# Reshaping a nanobody against a Wbl-type protein

The surface we are covering is mostly helical, with a stretch of strand and some loop at its edge. It is rich in acidic side chains, mixed with arginines and a few hydrophobic groups. It belongs to a 4Fe-4S Wbl-type domain-containing protein from Intrasporangiaceae, and our binder is a 124-residue nanobody.

Here is the target: MGIGIDEFLEKRVRDDERLGREALAKMPTEDSRLLEASDGRVSATGWRILRDAALKREMIFSHDDYLELPADGRPPVVECVTCRELYPCQSLRIAVAVYADHPTYNPAWRPFEPDTRAD

And here is the starting nanobody: QVQLQESGGGLVQAGDSLRLSCAASGRTDDIKRFGWFRQAPGKEREFVAGITVLFGYTHYADFVKGRFTISRDNVKNTVYLQMNSLKPEDTAVYYCAAAETSYRPRGAEYYDYWGQGTQVTVSS

Predicted structure:
């Protein structure tokens, strides 16, 4: 009865957004041109954190669960609306795995392994 | 606090087009996505379309089949639903909704703010 993988990822993204905003607030403010430096590295800390968080929000939105009601009377199946895989899909599992060291991460969310037959 | 106001509903004939608008006002900085829902008499409110604020990615319900398009004007802070090739089955009250979360865009219970709705009636 723990939280869903999507709610977990939403919470971790909010944590990252807070960190990204804090990092931006610590940058030297007297020269905002550092964000546009010619070598392209100005936004590495705060801006990178926020842009990576935005990517994860789009994955939460895009890889939503969908209850499939088979016409033949079989039990309902929960699938990813985009991937048509059993929910949570591999893409969502991979995105969440970057937070696998968080205390509330559920090991059942581990990405599927490549097809291996070794014991 | 966020206020949503729909407009553009009305009575049209089958095959016609209609464009709904949803103006968002108030403290909108934390809104992550918008959605359109509809509710026909005797039926539950159902998802029509959703759009994200940051990159404008969209979802559509299967019944839309390319007939409806959701879009957003960042400058006006307004969300649109362009409805083409309308059918009598599209007759419903259409609601705009907004959420401060990104997950479960199809679930009405996961939206934080709702408009009052606008009636769309499609006669045969």
């Amino acid at each position: 009865m723990g939280i869903g993988i999507d709610e977990f990822l939403e919470k971790r993204v909010r944590d990252d957004e807070r960190l990204g905003r804090e990092a931006l607030a610590k940058m030297p403010t007297e020269d905002s041109r550092l964000l546009e430096a010619s070598d392209g590295r100005v936004s590495a800390t705060g801006w990178r954190i926020l842009r990576d968080a935005a990517l994860k929000r789009e994955m939460i939105f895009s890889h939503d669960d969908y209850l499939e009601l088979p016409a033949d009377g079989r039990p309902p199946v929960v699938e990813c609306v985009t991937c048509r895989e059993l929910y949570p899909c591999q893409s969502l599992r991979i995105a969440v795995a970057v937070y696998a060291d968080h205390p509330t991460y559920n090991p059942a969310w581990r990405p599927f392994e490549p097809d291996t037959r070794a014991d | 606090q966020v206020q949503l106001q729909e407009s553009g509903g009305g009575l049209v004939q089958a095959g016609d087009s209609l464009r709904l608008s949803c103006a968002a006002s108030g403290r909108t900085d934390d809104i992550k996505r918008f959605g359109w829902f509809r509710q026909a008499p005797g039926k539950e409110r159902e998802f029509v379309a959703g759009i994200t604020v940051l990159f404008g990615y969209t979802h559509y319900a299967d019944f839309v089949k390319g007939r409806f398009t959701i879009s957003r004007d960042n400058v006006k802070n307004t969300v649109y639903l362009q409805m083409n090739s309308l059918k009598p089955e599209d007759t419903a009250v259409y609601y705009c909704a907004a959420a401060e979360t990104s997950y479960r865009p199809r679930g009405a219970e996961y939206y934080d703010y709702w408009g009052q709705g606008t009636q769309v009636t499609v006669s045969s």

Numbering runs sequentially along each chain. All structures and binding effects are predictions from evaluating modelled interfaces, not measurements.

At the outset, the nanobody's CDR1 touches target R57 and F61, CDR2 lies along A54, E58, F61 and S62, and CDR3 reaches from D6, E7 and E10 across to D64 and D65. Each trial makes substitutions in the best nanobody so far, which we call the template.

## Trial 1: K32Y

We begin with K32Y in CDR1, which is computed to be unfavorable. The lysine rests against target R57, two positive charges side by side. Tyrosine keeps the packing without the repulsion, and hydrogen bonds appear elsewhere, so the contacts do not explain the loss. We keep the lysine.

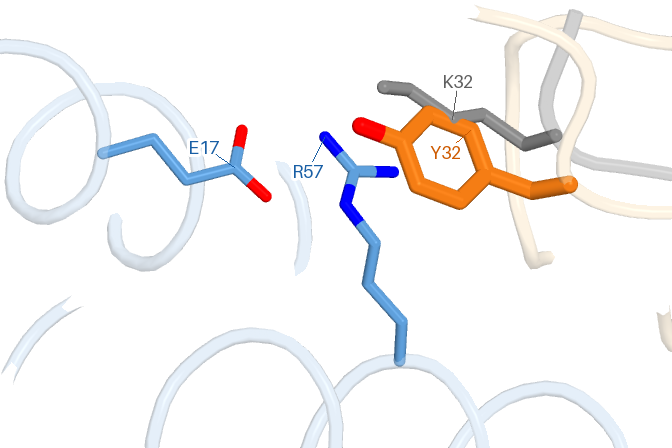
K32Y near target E17 and R57, with the old side chain gray, the new one orange and target residues blue. These views use one predicted model apiece and draw its polar contacts as dashes; the description keeps to bonds found in a majority of the models.

## Trial 2: G50A and S102N

Together, G50A and S102N are predicted to diminish binding sharply. In the template, G50 in CDR2 only grazes target F61, while S102 in CDR3 hydrogen-bonds to target E10 through its backbone and to R57, and nestles against I60. The variant finds no reliable pose. Both replacements are larger, so crowding is plausible at either position.

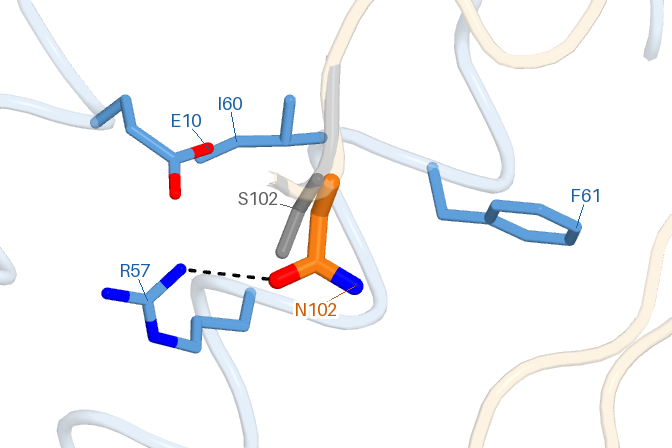
S102N with target E10, R57, I60 and F61.

## Trial 3: K32E and T52Y

With K32E and T52Y, the modelled interface deteriorates badly. Glutamate might seem a natural partner for target R57, but the variant cannot be placed with confidence. T52 in CDR2 hydrogen-bonds to target E58 and leans on F61, and a tyrosine ring may not fit there. The charge reversal cannot be judged separately.

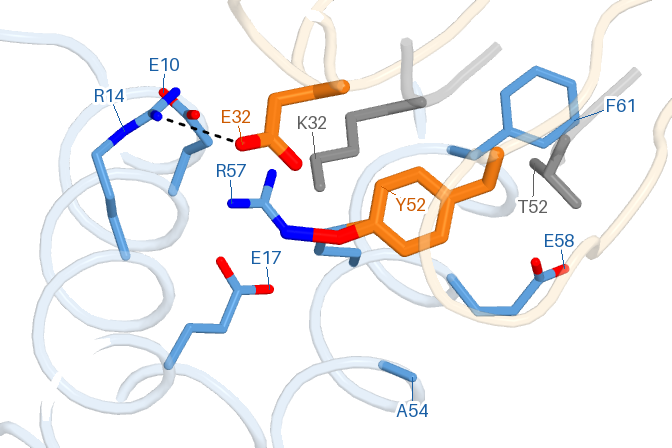
K32E and T52Y among target E10, R14, E17, A54, R57, E58 and F61.

## Trial 4: T52S and Y103L

The pair T52S and Y103L is computed to be favorable. Serine keeps the hydrogen bond to target E58 and the contact with F61. In CDR3, leucine gives up tyrosine's hydrogen bond to target E7 but still lies against D6, E7 and E10, whose carbon atoms offer some nonpolar surface. Binder T101 also trades packing on E10 for a hydrogen bond. Smaller side chains may seat the loops better, though we cannot divide the credit. Both enter the template.

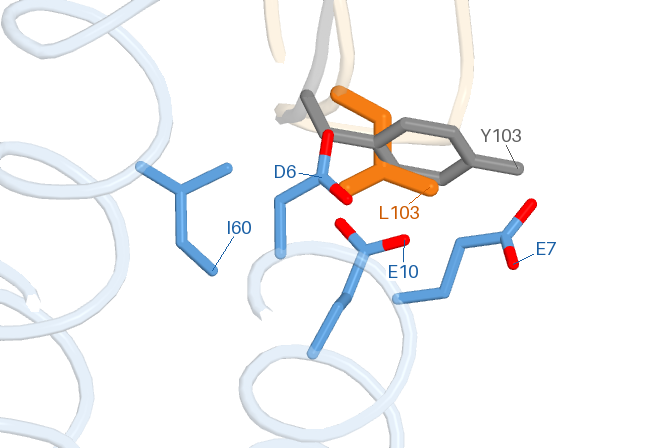
Y103L with target D6, E7, E10 and I60.

## Trial 5: S52R and F55M

S52R with F55M is predicted to diminish binding severely. No dependable pose remains to show what replaces serine's bond to target E58, or the phenylalanine's packing on A54 and E58. Arginine complements E58 in charge, but may be too long for a spot that serine and threonine fit.

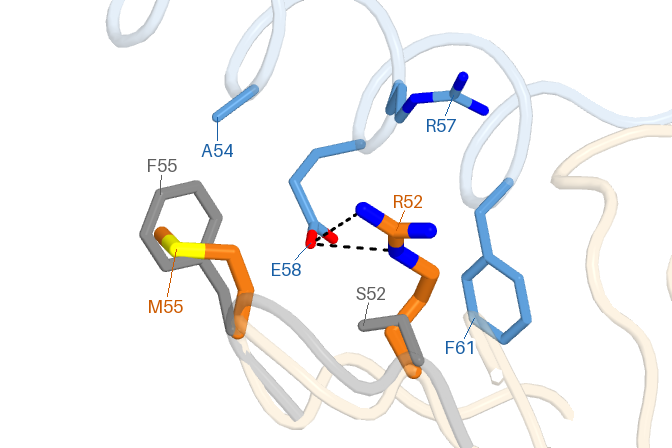
S52R and F55M beside target A54, R57, E58 and F61.

## Trial 6: P105R and Y110T

Next come P105R and Y110T in CDR3, and the modelled interface deteriorates drastically. The template's proline sits against target F61 and D64, whereas Y110 only brushes E7. The variant's placement is uncertain. Proline restricts the backbone, so losing it may unsettle the loop, although Y110 could also support the nanobody's own structure.

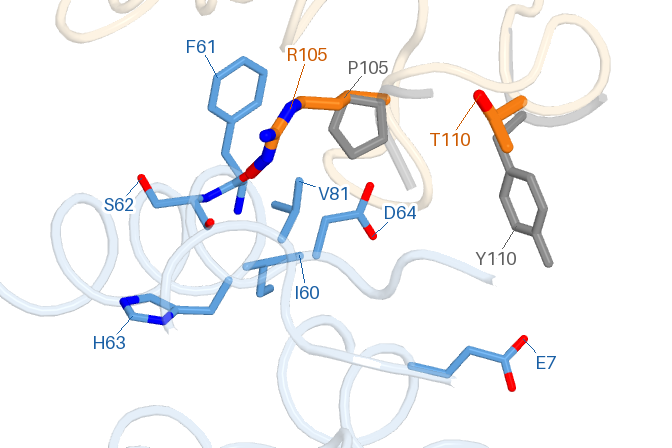
P105R and Y110T with target E7, I60, F61, S62, H63, D64 and V81.

## Trial 7: S52R and L103V

Combining S52R with L103V is computed to be highly unfavorable. Again there is no trustworthy pose. Valine shortens the side chain covering target D6, E7 and E10, but suspicion falls on the arginine, which replaces the hydroxyl bonded to target E58 and has now fared badly with two different partners.

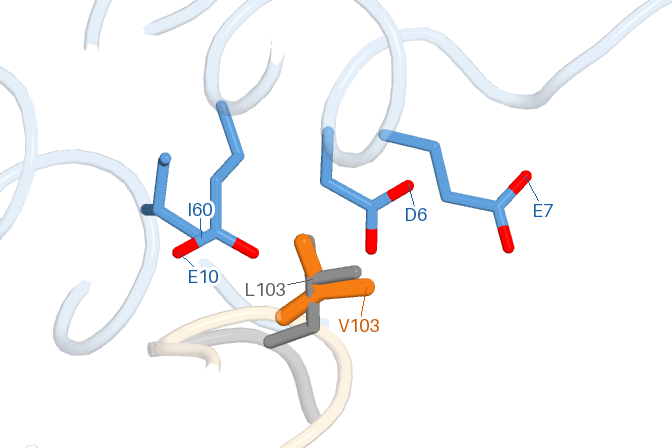
L103V facing target D6, E7, E10 and I60.

## Trial 8: L103I

On its own, L103I leaves predicted binding about the same. Isoleucine covers target D6, E7 and E10 just as leucine does, with minor shifts in CDR2 packing. The position appears to accept either branching pattern, and the template keeps leucine.

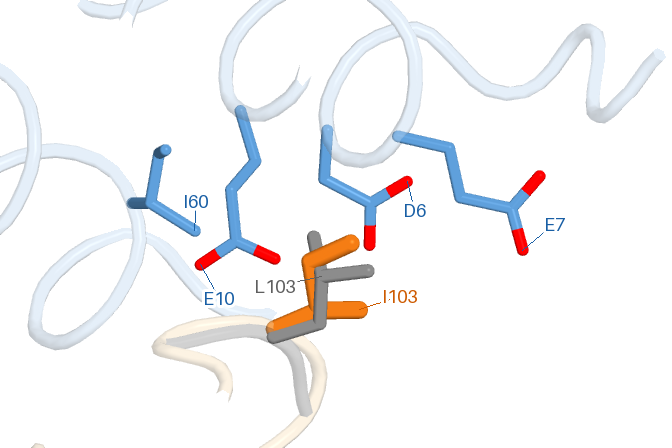
L103I against target D6, E7, E10 and I60.

## Trial 9: E100Y and S102R

When E100Y joins S102R, the modelled interface deteriorates steeply. E100 in CDR3 bonds to target R14 through its backbone, which tyrosine could in principle also do. S102, however, is tucked among target E10, R57 and I60, where arginine would bring bulk and a like charge next to R57. With no convincing pose, that remains an inference.

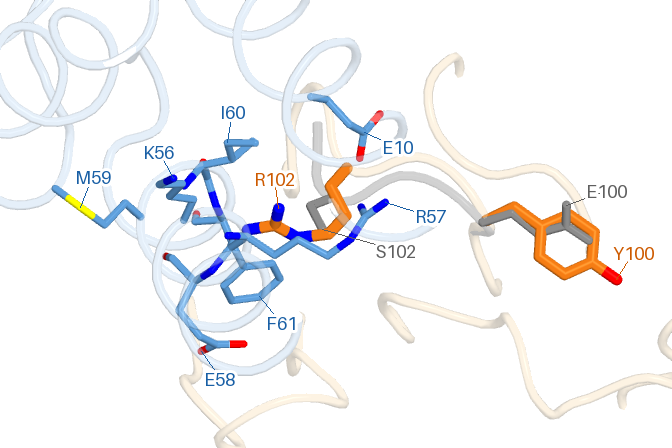
The S102R and E100Y variant laid onto the earlier design's pose, with target E10 and K56 through F61.

## Trial 10: G107R

G107R, in CDR3, is predicted to boost binding. Neither glycine nor arginine makes a persistent target contact here, and binder R106 even loses its packing on target Y66, so direct contacts do not account for the gain. Extra positive charge may suit the acidic surface, or replacing glycine may stiffen the loop. The arginine joins the template.

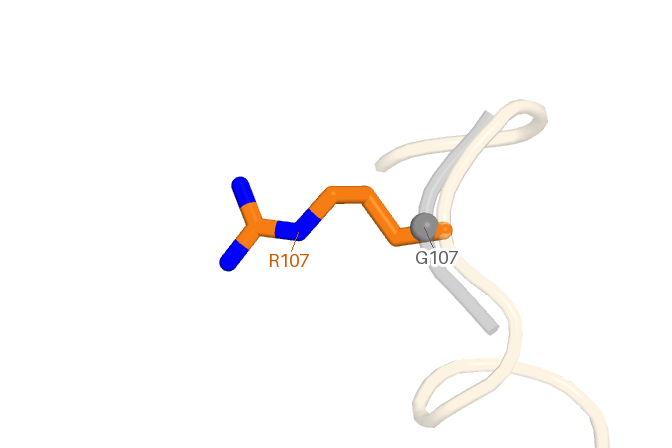
G107R, with no target residue close enough to be drawn.

## Trial 11: R33T and R104K

With R33T and R104K, the modelled interface improves. Threonine in CDR1 preserves the packing on target F61 with a small, neutral side chain. In CDR3, the template's arginine forms a salt bridge with target D6, while lysine reaches both D6 and D65. Binder F55 also gains contact with target R51. Better charge pairing is an attractive explanation, but neither substitution is tested alone. We carry both forward.

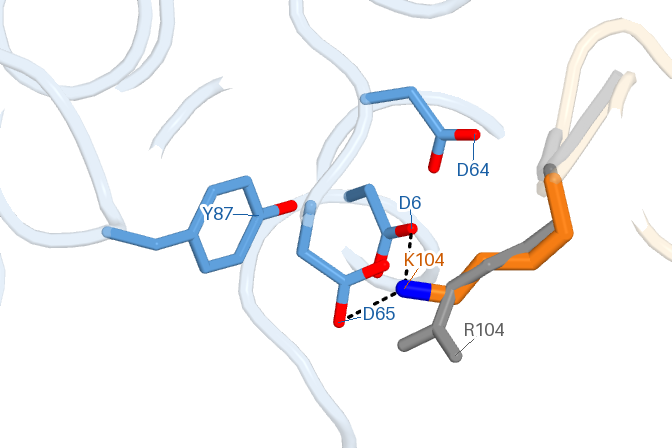
R104K with target D6, D64, D65 and Y87.

## Trial 12: Y57G and T58S

In CDR2, Y57G and T58S are computed to be roughly neutral. Glycine loses the tyrosine's packing on target F61 and S62 and its hydrogen bond to T82, but retains the backbone bond to E58. Binder F55 adds a backbone bond to E58 too, perhaps compensating. Binder position 58 hardly meets F61 in either form. The template stands.

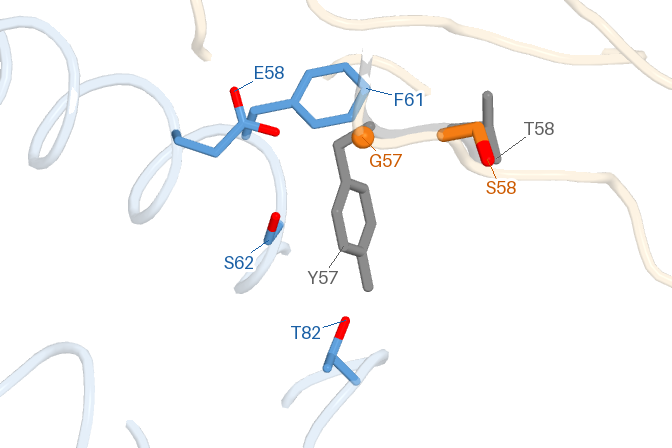
Y57G and T58S near target E58, F61, S62 and T82.

## Trial 13: P105L and R106S

P105L plus R106S is predicted to diminish binding greatly. Leucine still touches target F61, and its backbone bonds to D64. Serine, though, loses the arginine's salt bridge with target D64 and hydrogen bond to the backbone of D65, and several CDR2 contacts slip. Losing a charged anchor and the proline's rigidity could both contribute.

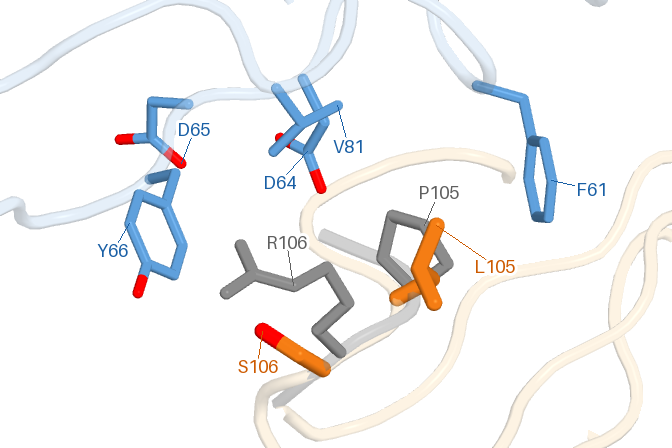
P105L and R106S with target F61, D64, D65, Y66 and V81.

## Trial 14: L54I and Y57F

After L54I and Y57F in CDR2, the modelled interface holds about level. Isoleucine keeps contact with target A54 and R57 and adds E58. Phenylalanine lies against target E58 and F61 but makes none of the tyrosine's hydrogen bonds. The bond to target T82 again looks dispensable, and we adopt neither substitution.

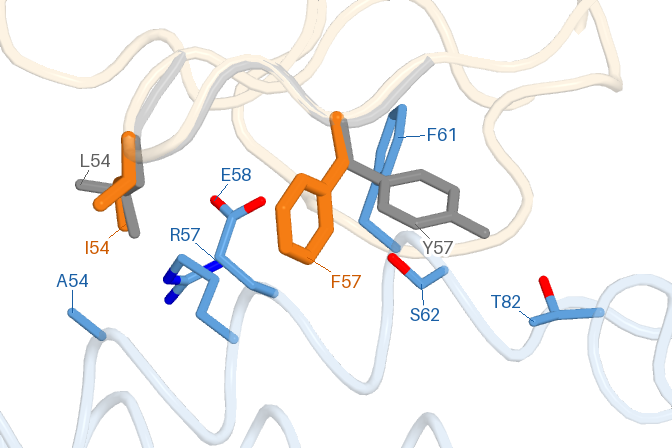
L54I and Y57F along target A54, R57, E58, F61, S62 and T82.

## Trial 15: S52A and P105E

S52A alongside P105E is computed to be strongly unfavorable. Both positions still touch target F61, but alanine has no hydroxyl to offer E58, and glutamate puts a negative charge beside target D64. Other CDR2 contacts fall away as well. The lost bond, the repulsion or a looser loop could each be responsible.

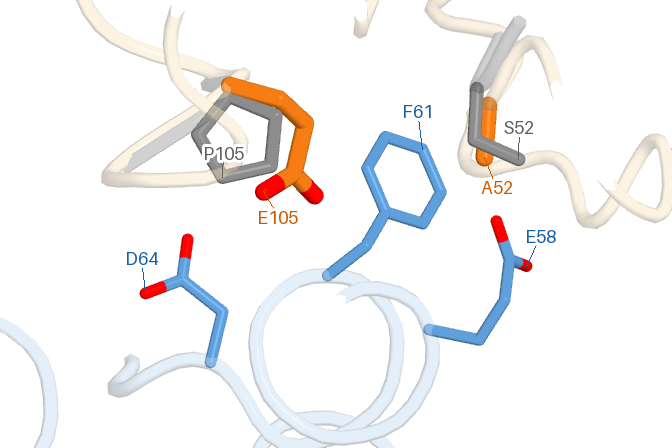
S52A and P105E with target E58, F61 and D64.

## Trial 16: Y57S and S102T

Y57S and S102T make little difference to predicted binding. The new serine hydrogen-bonds to target E58 and touches F61. Threonine loses S102's bond to target E10 and contact with I60, but bonds to the backbone of R57 and packs against R57 and F61. Position 102 seems able to accommodate another small hydroxyl residue. The template is unchanged.

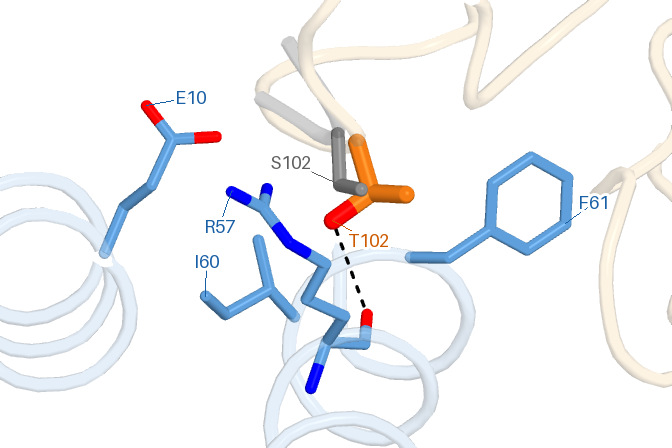
S102T among target E10, R57, I60 and F61.

## Trial 17: F55Y

F55Y is computed to be essentially neutral. The CDR2 ring remains against target A54 and E58 but loses R51, and the added hydroxyl finds no hydrogen-bond partner on the target. We stay with phenylalanine.

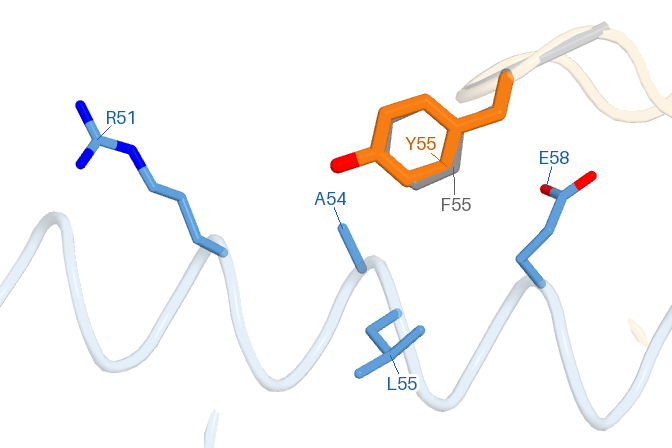
F55Y beside target R51, A54, L55 and E58.

## Trial 18: T101Y and S102Y

With T101Y and S102Y, the modelled interface deteriorates markedly. In the template, both small CDR3 residues hydrogen-bond to target E10, and S102 also fits against R57, I60 and F61. The variant has no credible pose, perhaps because two rings overfill this space. Neither is kept.

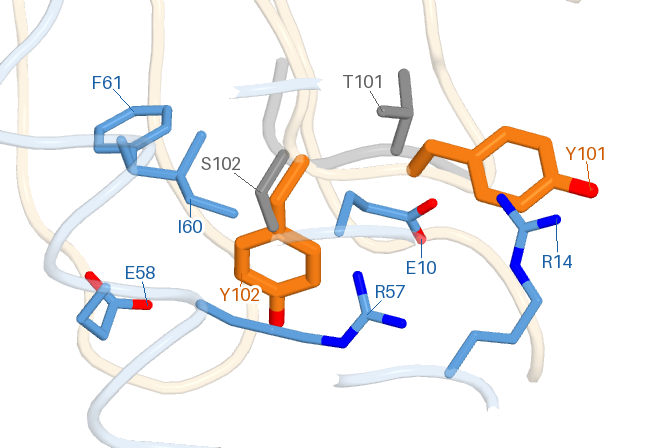
T101Y and S102Y with target E10, R14, R57, E58, I60 and F61.

## The resulting nanobody

The best design overall comes from trial 11 and carries R33T, T52S, Y103L, R104K and G107R. Its predicted binding is far better than the starting nanobody's, and its interface is modelled with confidence. In this complex, binder R107 does form a salt bridge with target D65.

Its sequence is: QVQLQESGGGLVQAGDSLRLSCAASGRTDDIKTFGWFRQAPGKEREFVAGISVLFGYTHYADFVKGRFTISRDNVKNTVYLQMNSLKPEDTAVYYCAAAETSLKPRRAEYYDYWGQGTQVTVSS

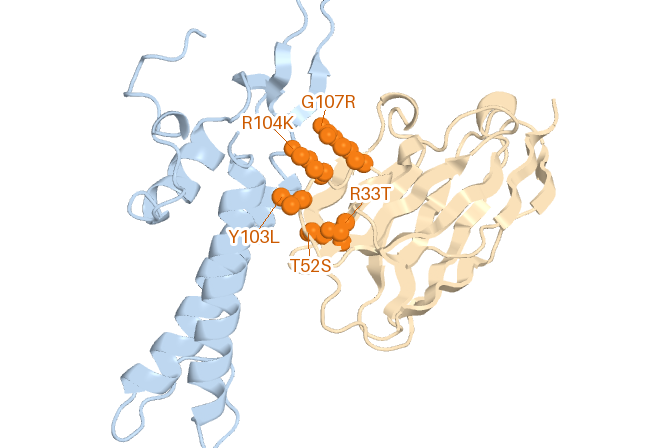
The whole final complex, with the target pale blue, the binder pale orange and side chains that differ from the start as orange spheres.

## What this target wants

The predictions favor positive charge in CDR3, with binder K104, R106 and R107 meeting target D6, D64 and D65. They favor small hydroxyl residues at binder positions 52, 101 and 102, where hydrogen bonds reach target E58, E10 and R57. Target F61 is the hydrophobic hub, touched by binder T33, S52, Y57, H59, S102 and P105.

Around that core, the modelled interface accepts leucine or isoleucine at binder positions 54 and 103, either phenylalanine or tyrosine at 55, and side chains of very different sizes at 57.

The predictions argue against tyrosine at binder position 32, bulky residues at 52 or 102, replacing P105, and removing the hydroxyl at 52 or the charge at 106. Only the first of these is tested alone, so the others are inferences from paired substitutions.